# Antibody swaps against prophage pi1 protein 38

The target is prophage pi1 protein 38 from Lactobacillaceae.

Target sequence: MALITPQELRDELNIDDDNNELATLTSLISGATAMIKASIQMKITDDEILAVDAELYNRLIKTLATSMYYDRELSNGYSTGVRIMLTNLRSEIVGATDE

Starting antibody Fv, with heavy (H:) and light (L:) chains each numbered sequentially: VH: EVQLVESGGGLVQPGGSLRLSCAASGFTSKPRWMNWVRQAPGKGLEWVGQIRKGVDIVTTHYAESVKGRFTISRDDSKNSLYLQMNSLKTEDTAVYYCARNRAAEPGGFAYWGQGTTVTVSS VL: DIVMTQTPLSLSVTPGQPASISCKSSQSLVQFIGNNFLNWVLQKPGQSPQRLIYEASNRASGVPDRFSGSGSGTDFTLKISRVEAEDVGVYYCMQTPDDYTFGQGTKLEIK

Here is the predicted structure of the unmutated complex.
Amino acid sequence: MALITPQELRDELNIDDDNNELATLTSLISGATAMIKASIQMKITDDEILAVDAELYNRLIKTLATSMYYDRELSNGYSTGVRIMLTNLRSEIVGATDE
Amino acid sequence: EVQLVESGGGLVQPGGSLRLSCAASGFTSKPRWMNWVRQAPGKGLEWVGQIRKGVDIVTTHYAESVKGRFTISRDDSKNSLYLQMNSLKTEDTAVYYCARNRAAEPGGFAYWGQGTTVTVSS
Amino acid sequence: DIVMTQTPLSLSVTPGQPASISCKSSQSLVQFIGNNFLNWVLQKPGQSPQRLIYEASNRASGVPDRFSGSGSGTDFTLKISRVEAEDVGVYYCMQTPDDYTFGQGTKLEIK
């Protein structure tokens, strides 16, 4: 499964087709992936994450980019859903460890 | 109890090769991220490299000081991690540890082995 | 790359007295959800390293409550409220987001 595209996010948000909006969504997806990767390992690649759980990664990107689209500064922080998804994604990437 | 046990250390001449092993026990799942860390005599800790396993891919990552000379691999059927060291230099003399994260606590190394000593000298 | 600087490099403490070790990173270690990816590791004489503190302030399992971690961003502190003889060793801070860089270490001794 490939990384979410700006066009897919635009369609999810029902945003009008506008050159400025696609450029904005591209920037927000890039920002969301950078934030997620920095919370795991700064040099981890999209392909490495997609190879573990592409559906969760894309869902987290959509949720975070959507939040930033409506609140660029994340003035109220981020949702419990973002925290849960990121925590689960990080745990999957590192791997299950039982004692 | 979970355990990591390194082996394969020894004395080797500069330019030589050596293969280290790390056997894991007590884990019920195979880890995705496994690490090698070393400590030169009288010095601090230095990360050497990491192996990451996805569903269909495996990637390896190395400190600049060892890139191109060291290779990390794994054999999940034996719960083992390996470090192949080639073109060894005197600067590679160290105790080598394997270390791993805990999935619920992905920062840091929750588990460390006892270490195995590599000495590179003429 | 992220450089980790510890101070002091050596510390001599009377048993029962507090100790404090500082770790500074060249870049912020705080992540967007508020986590600080800074760890403290102890290596006792003749032993393997052991994790003390993860994510700046969480004690690892089995670590006595006299150890505490604090700080955020670039400035972090490990405190031992009452030093005991078993606490001797070398303390390292370690960042995790970028190539797992360690501080130089702080050797703790009993005087």

Every structure and outcome here reflects a computed view of the interface, and none comes from an experiment.

## The first two heavy-chain loops

What does methionine in place of H:Arg32 do? It is predicted to weaken binding. The arginine, in CDR-H1, lies against target Val52, Ile93, Val94 and Gly95 and hydrogen-bonds to the backbone of Glu92, while its own backbone pairs with that of Val94. Methionine only grazes this stretch. Its side chain is long but cannot donate a hydrogen bond, which may be why the loop loosens.

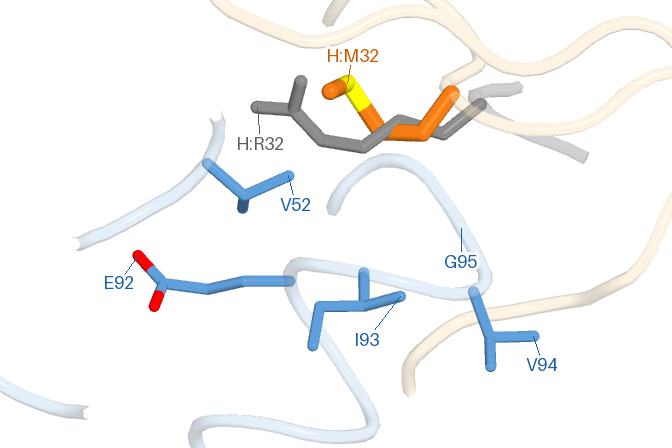
Methionine in place of H:Arg32, with the old side chain gray, the new one orange, and target Val52 and Glu92 to Gly95 blue. The close-ups each come from a single predicted structure, whose polar contacts are dashed; the text goes by what most predictions agree on, which may be fewer bonds.

How does isoleucine in place of H:Gly54 fare in CDR-H2? Predicted affinity increases, and this mutant becomes the current lead. Glycine hardly reaches target Ala51 and Val52, whereas isoleucine rests against Glu48. Nearby, H:Ile57 also meets Glu48, and H:Arg52 gains a hydrogen bond to the target backbone at Lys43. Better seating of the loop plausibly outweighs the contacts that H:Arg32 and H:Trp33 give up.

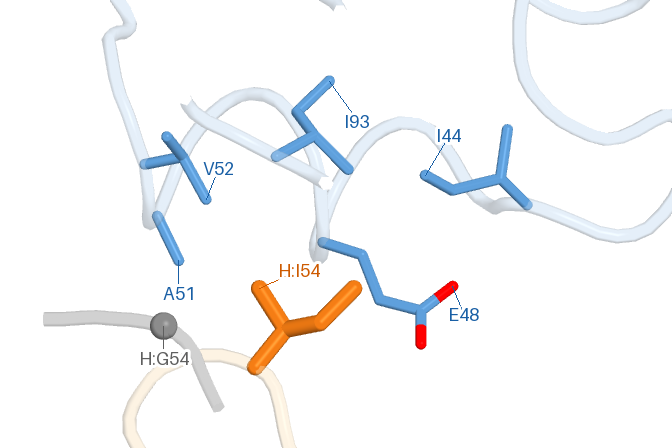
Isoleucine in place of H:Gly54, near target Glu48, Ala51 and Val52.

## Around target Ser39, Gln41 and Glu48

And aspartate in place of L:Gln31, in CDR-L1? The predicted effect is positive, so the swap joins the current lead. Glutamine lies against target Ser39; aspartate keeps that contact and adds a hydrogen bond. A short carboxylate seems well placed to accept a bond from the serine hydroxyl.

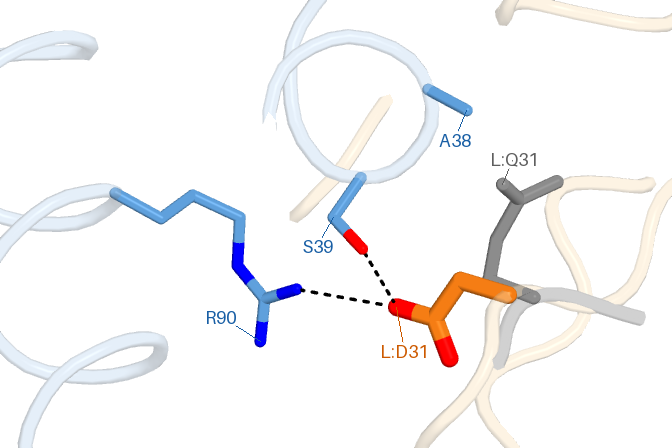
Aspartate in place of L:Gln31, with target Ala38, Ser39 and Arg90.

What follows from tyrosine in place of H:Arg52 together with serine in place of L:Asp31? The pair is predicted to be deleterious. Arginine forms a salt bridge with target Glu48 and bonds to the Lys43 backbone. Tyrosine still touches and hydrogen-bonds to Glu48, but supplies neither the charge nor that backbone bond. The new serine scarcely reaches target Ser39. Either loss could be responsible.

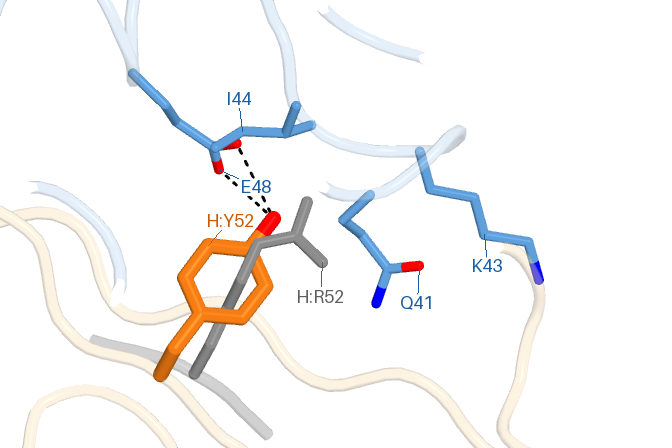
Tyrosine in place of H:Arg52, with target Gln41, Lys43, Ile44 and Glu48.

What about glutamine in place of H:Trp33, combined with leucine in place of L:Phe37? Predicted affinity decreases. Tryptophan covers target Ile93 and Val94, and glutamine trades that nonpolar contact for a hydrogen bond to Gln41. Leucine retains little of the phenylalanine's contact with target Ser39, and CDR-L3 loses contacts with Met42. Reduced packing is a likely cause, though the two swaps cannot be separated.

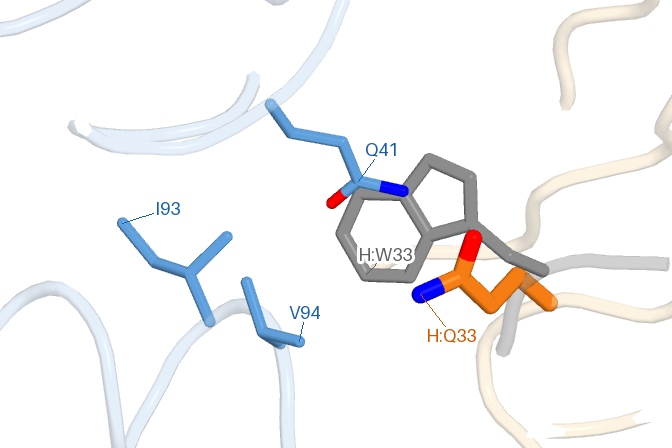
Glutamine in place of H:Trp33, with target Gln41, Ile93 and Val94.

Does phenylalanine in place of H:Trp33, alone, change anything? It is predicted to be neutral, and the current lead keeps tryptophan. The smaller ring holds on to target Val94 and touches Gln41 instead of Ile93. Target Met42 loses L:Pro97 but gains H:Trp47 and a backbone bond from H:Arg52, so the exchanges may roughly cancel.

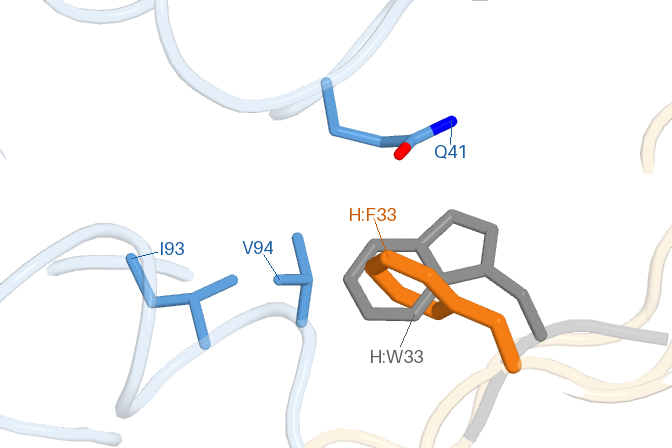
Phenylalanine in place of H:Trp33, with target Gln41, Ile93 and Val94.

## The target's tail and the interface rim

What comes of lysine in place of H:Arg102, in CDR-H3? Predicted affinity stays about level, and the swap is left behind. Arginine has no consistent partner, and lysine only brushes target Val94 and Asp98. The charge is preserved and little else changes.

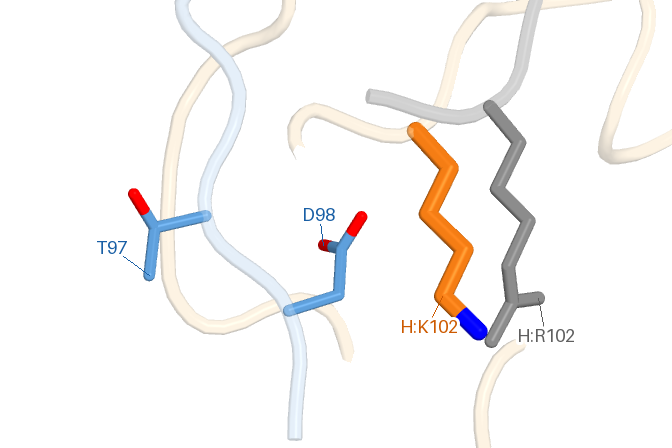
Lysine in place of H:Arg102, near target Thr97 and Asp98.

How about asparagine in place of H:Phe27, in CDR-H1? The predicted effect is negligible, so phenylalanine stays. The ring's contact with target Asp98 disappears, asparagine merely skims Glu99, and H:Thr28 loses its bond to the Glu99 backbone. Chain ends are often mobile, which could make these contacts cheap to lose.

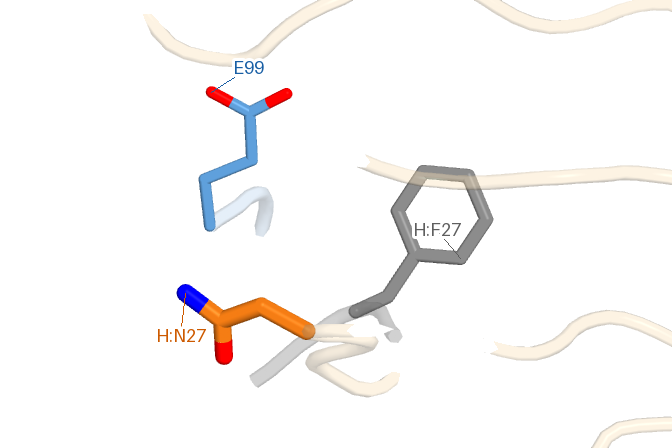
Asparagine in place of H:Phe27 near target Glu99, with the old binder laid onto the new pose.

Does leucine in place of L:Val30 matter? Predicted binding is essentially unchanged, and the current lead stands. Neither side chain at this CDR-L1 position steadily engages the target. The bond from H:Thr28 to target Glu99 drops out again, without evident cost.

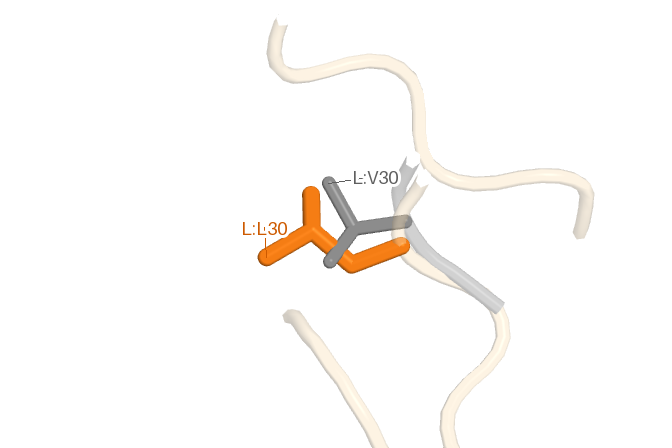
Leucine in place of L:Val30, with no target residue close enough to draw.

## CDR-H2 and the acidic helix

What happens with serine in place of H:Arg52 and leucine in place of H:Ile54? This mutant is predicted to weaken binding. Leucine touches more than isoleucine does, adding target Ile44, Val52 and Ile93 to Glu48. Serine, however, forfeits the Glu48 salt bridge and the Lys43 backbone bond, and CDR-L3 loses packing against Met42. The wider nonpolar contact apparently cannot compensate, although neither swap is tested alone.

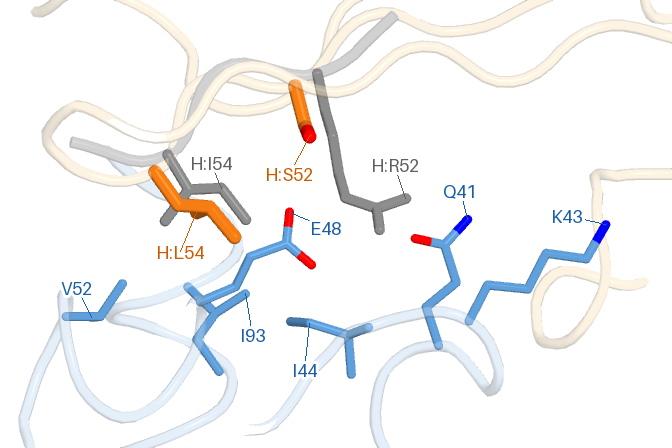
Leucine in place of H:Ile54 and serine in place of H:Arg52, with target Lys43, Ile44, Glu48, Val52 and Ile93.

And asparagine in place of H:Ile57, with tyrosine in place of H:Arg100? The predicted effect is negative. Isoleucine lies across target Asp47 and Glu48, while asparagine barely meets Glu48. In CDR-H3, tyrosine loses the arginine's salt bridge to target Asp98, though H:Arg102 forms one instead. H:Arg32 and H:Arg52 each also lose a bond to the target backbone, so the cost may be spread over several loops.

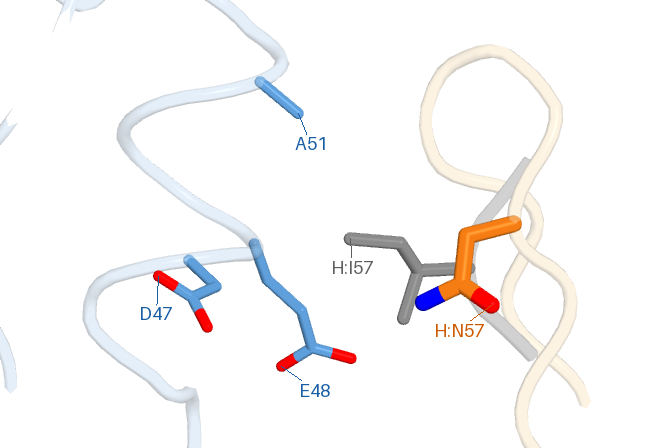
Asparagine in place of H:Ile57, with target Asp47, Glu48 and Ala51.

## Where the heavy and light chains meet

What if phenylalanine in place of H:Trp33 comes with leucine in place of L:Pro97? Together they are predicted to strengthen binding, and both enter the current lead. Phenylalanine again exchanges target Ile93 for Gln41 while keeping Val94. Leucine, in CDR-L3, gives up proline's packing and backbone bond with target Met42, which now engages H:Trp47 and H:Arg52. H:Gln50 gains a hydrogen bond to target Gln41, and H:Arg100 loses its salt bridge.

Since phenylalanine alone is neutral, the gain appears to need leucine, by itself or in combination. Yet leucine hardly touches the target, so its own contacts do not explain the result.

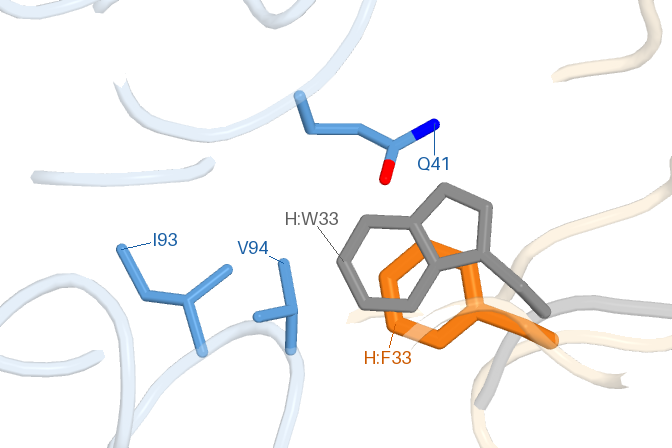
Phenylalanine in place of H:Trp33 in the double mutant, with target Gln41, Ile93 and Val94.

How does asparagine in place of L:Phe37 compare? It is predicted to be neutral and is not kept. The ring's contact with target Ser39 vanishes, as does the bond between H:Gln50 and target Gln41. Target Arg90 switches its salt bridge from L:Asp31 to L:Glu55. In this setting the ring seems dispensable.

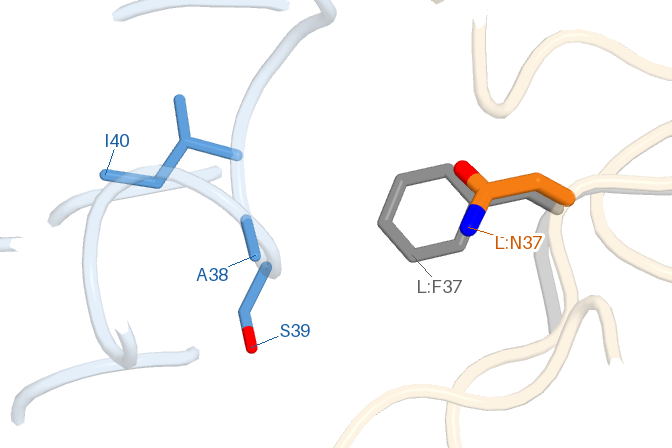
Asparagine in place of L:Phe37, with target Ala38, Ser39 and Ile40.

What does serine in place of H:Ala104 bring? Predicted affinity holds steady, and alanine remains. Both residues bond to target Gly95 from backbone to backbone, an interaction that needs no side-chain hydroxyl.

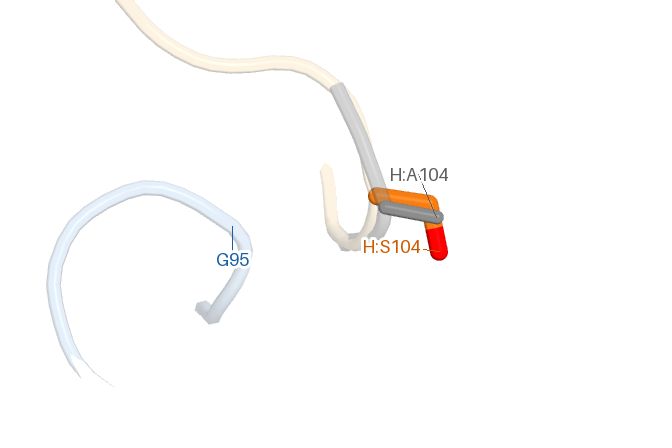
Serine in place of H:Ala104, beside target Gly95.

What of tyrosine in place of H:Arg52, paired with serine in place of L:Thr96? Predicted affinity decreases sharply. Here arginine bonds to the backbones of target Met42 and Lys43 and bridges to Glu48, whereas tyrosine offers only packing and a hydrogen bond at Glu48. Serine loses threonine's faint touch on Met42, and H:Trp47 and H:His61 also lose that residue. Removing arginine is the likelier cause, but the light-chain swap may contribute.

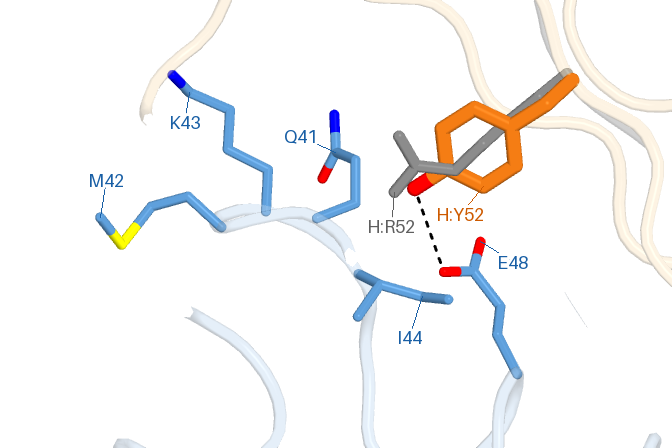
Tyrosine in place of H:Arg52, with target Gln41 to Ile44 and Glu48.

## The whole interface

The best design carries H:Phe33, H:Ile54, L:Asp31 and L:Leu97. It is predicted to bind far better than the start, and its interface is modelled with confidence.

Final sequence: VH: EVQLVESGGGLVQPGGSLRLSCAASGFTSKPRFMNWVRQAPGKGLEWVGQIRKIVDIVTTHYAESVKGRFTISRDDSKNSLYLQMNSLKTEDTAVYYCARNRAAEPGGFAYWGQGTTVTVSS VL: DIVMTQTPLSLSVTPGQPASISCKSSQSLVDFIGNNFLNWVLQKPGQSPQRLIYEASNRASGVPDRFSGSGSGTDFTLKISRVEAEDVGVYYCMQTLDDYTFGQGTKLEIK

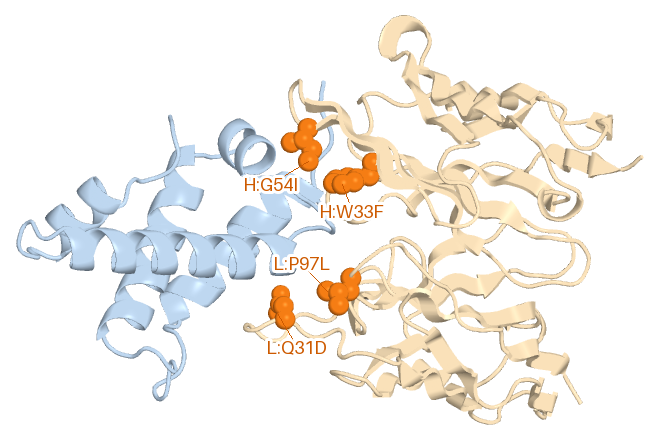
The final complex, with the target pale blue, the binder pale orange and side chains that differ from the start as orange spheres.

So what does this target want? The predictions favor arginine at H:52, where one side chain reaches both target Glu48 and the backbone of Met42 and Lys43. They favor nonpolar bulk beside it, with H:Ile54 and H:Ile57 against the acidic helix. Arginine is preferred to methionine at H:32, facing the target backbone at Glu92 and Ile93, and aspartate to glutamine at L:31, facing Ser39. An aromatic ring at H:33 covers target Val94, with phenylalanine doing best alongside L:Leu97.

The model also places L:Phe32 and L:Ile33 on the nonpolar patch around target Tyr78 and Leu86, and L:Asp98 and L:Asp99 against Lys43, though no swap tests them.

The predictions discourage replacing H:Arg52, or putting polar amides at H:33 and H:57, with the caution that this evidence comes from double mutants. They offer little reward for swaps at the rim or where only the backbone makes contact.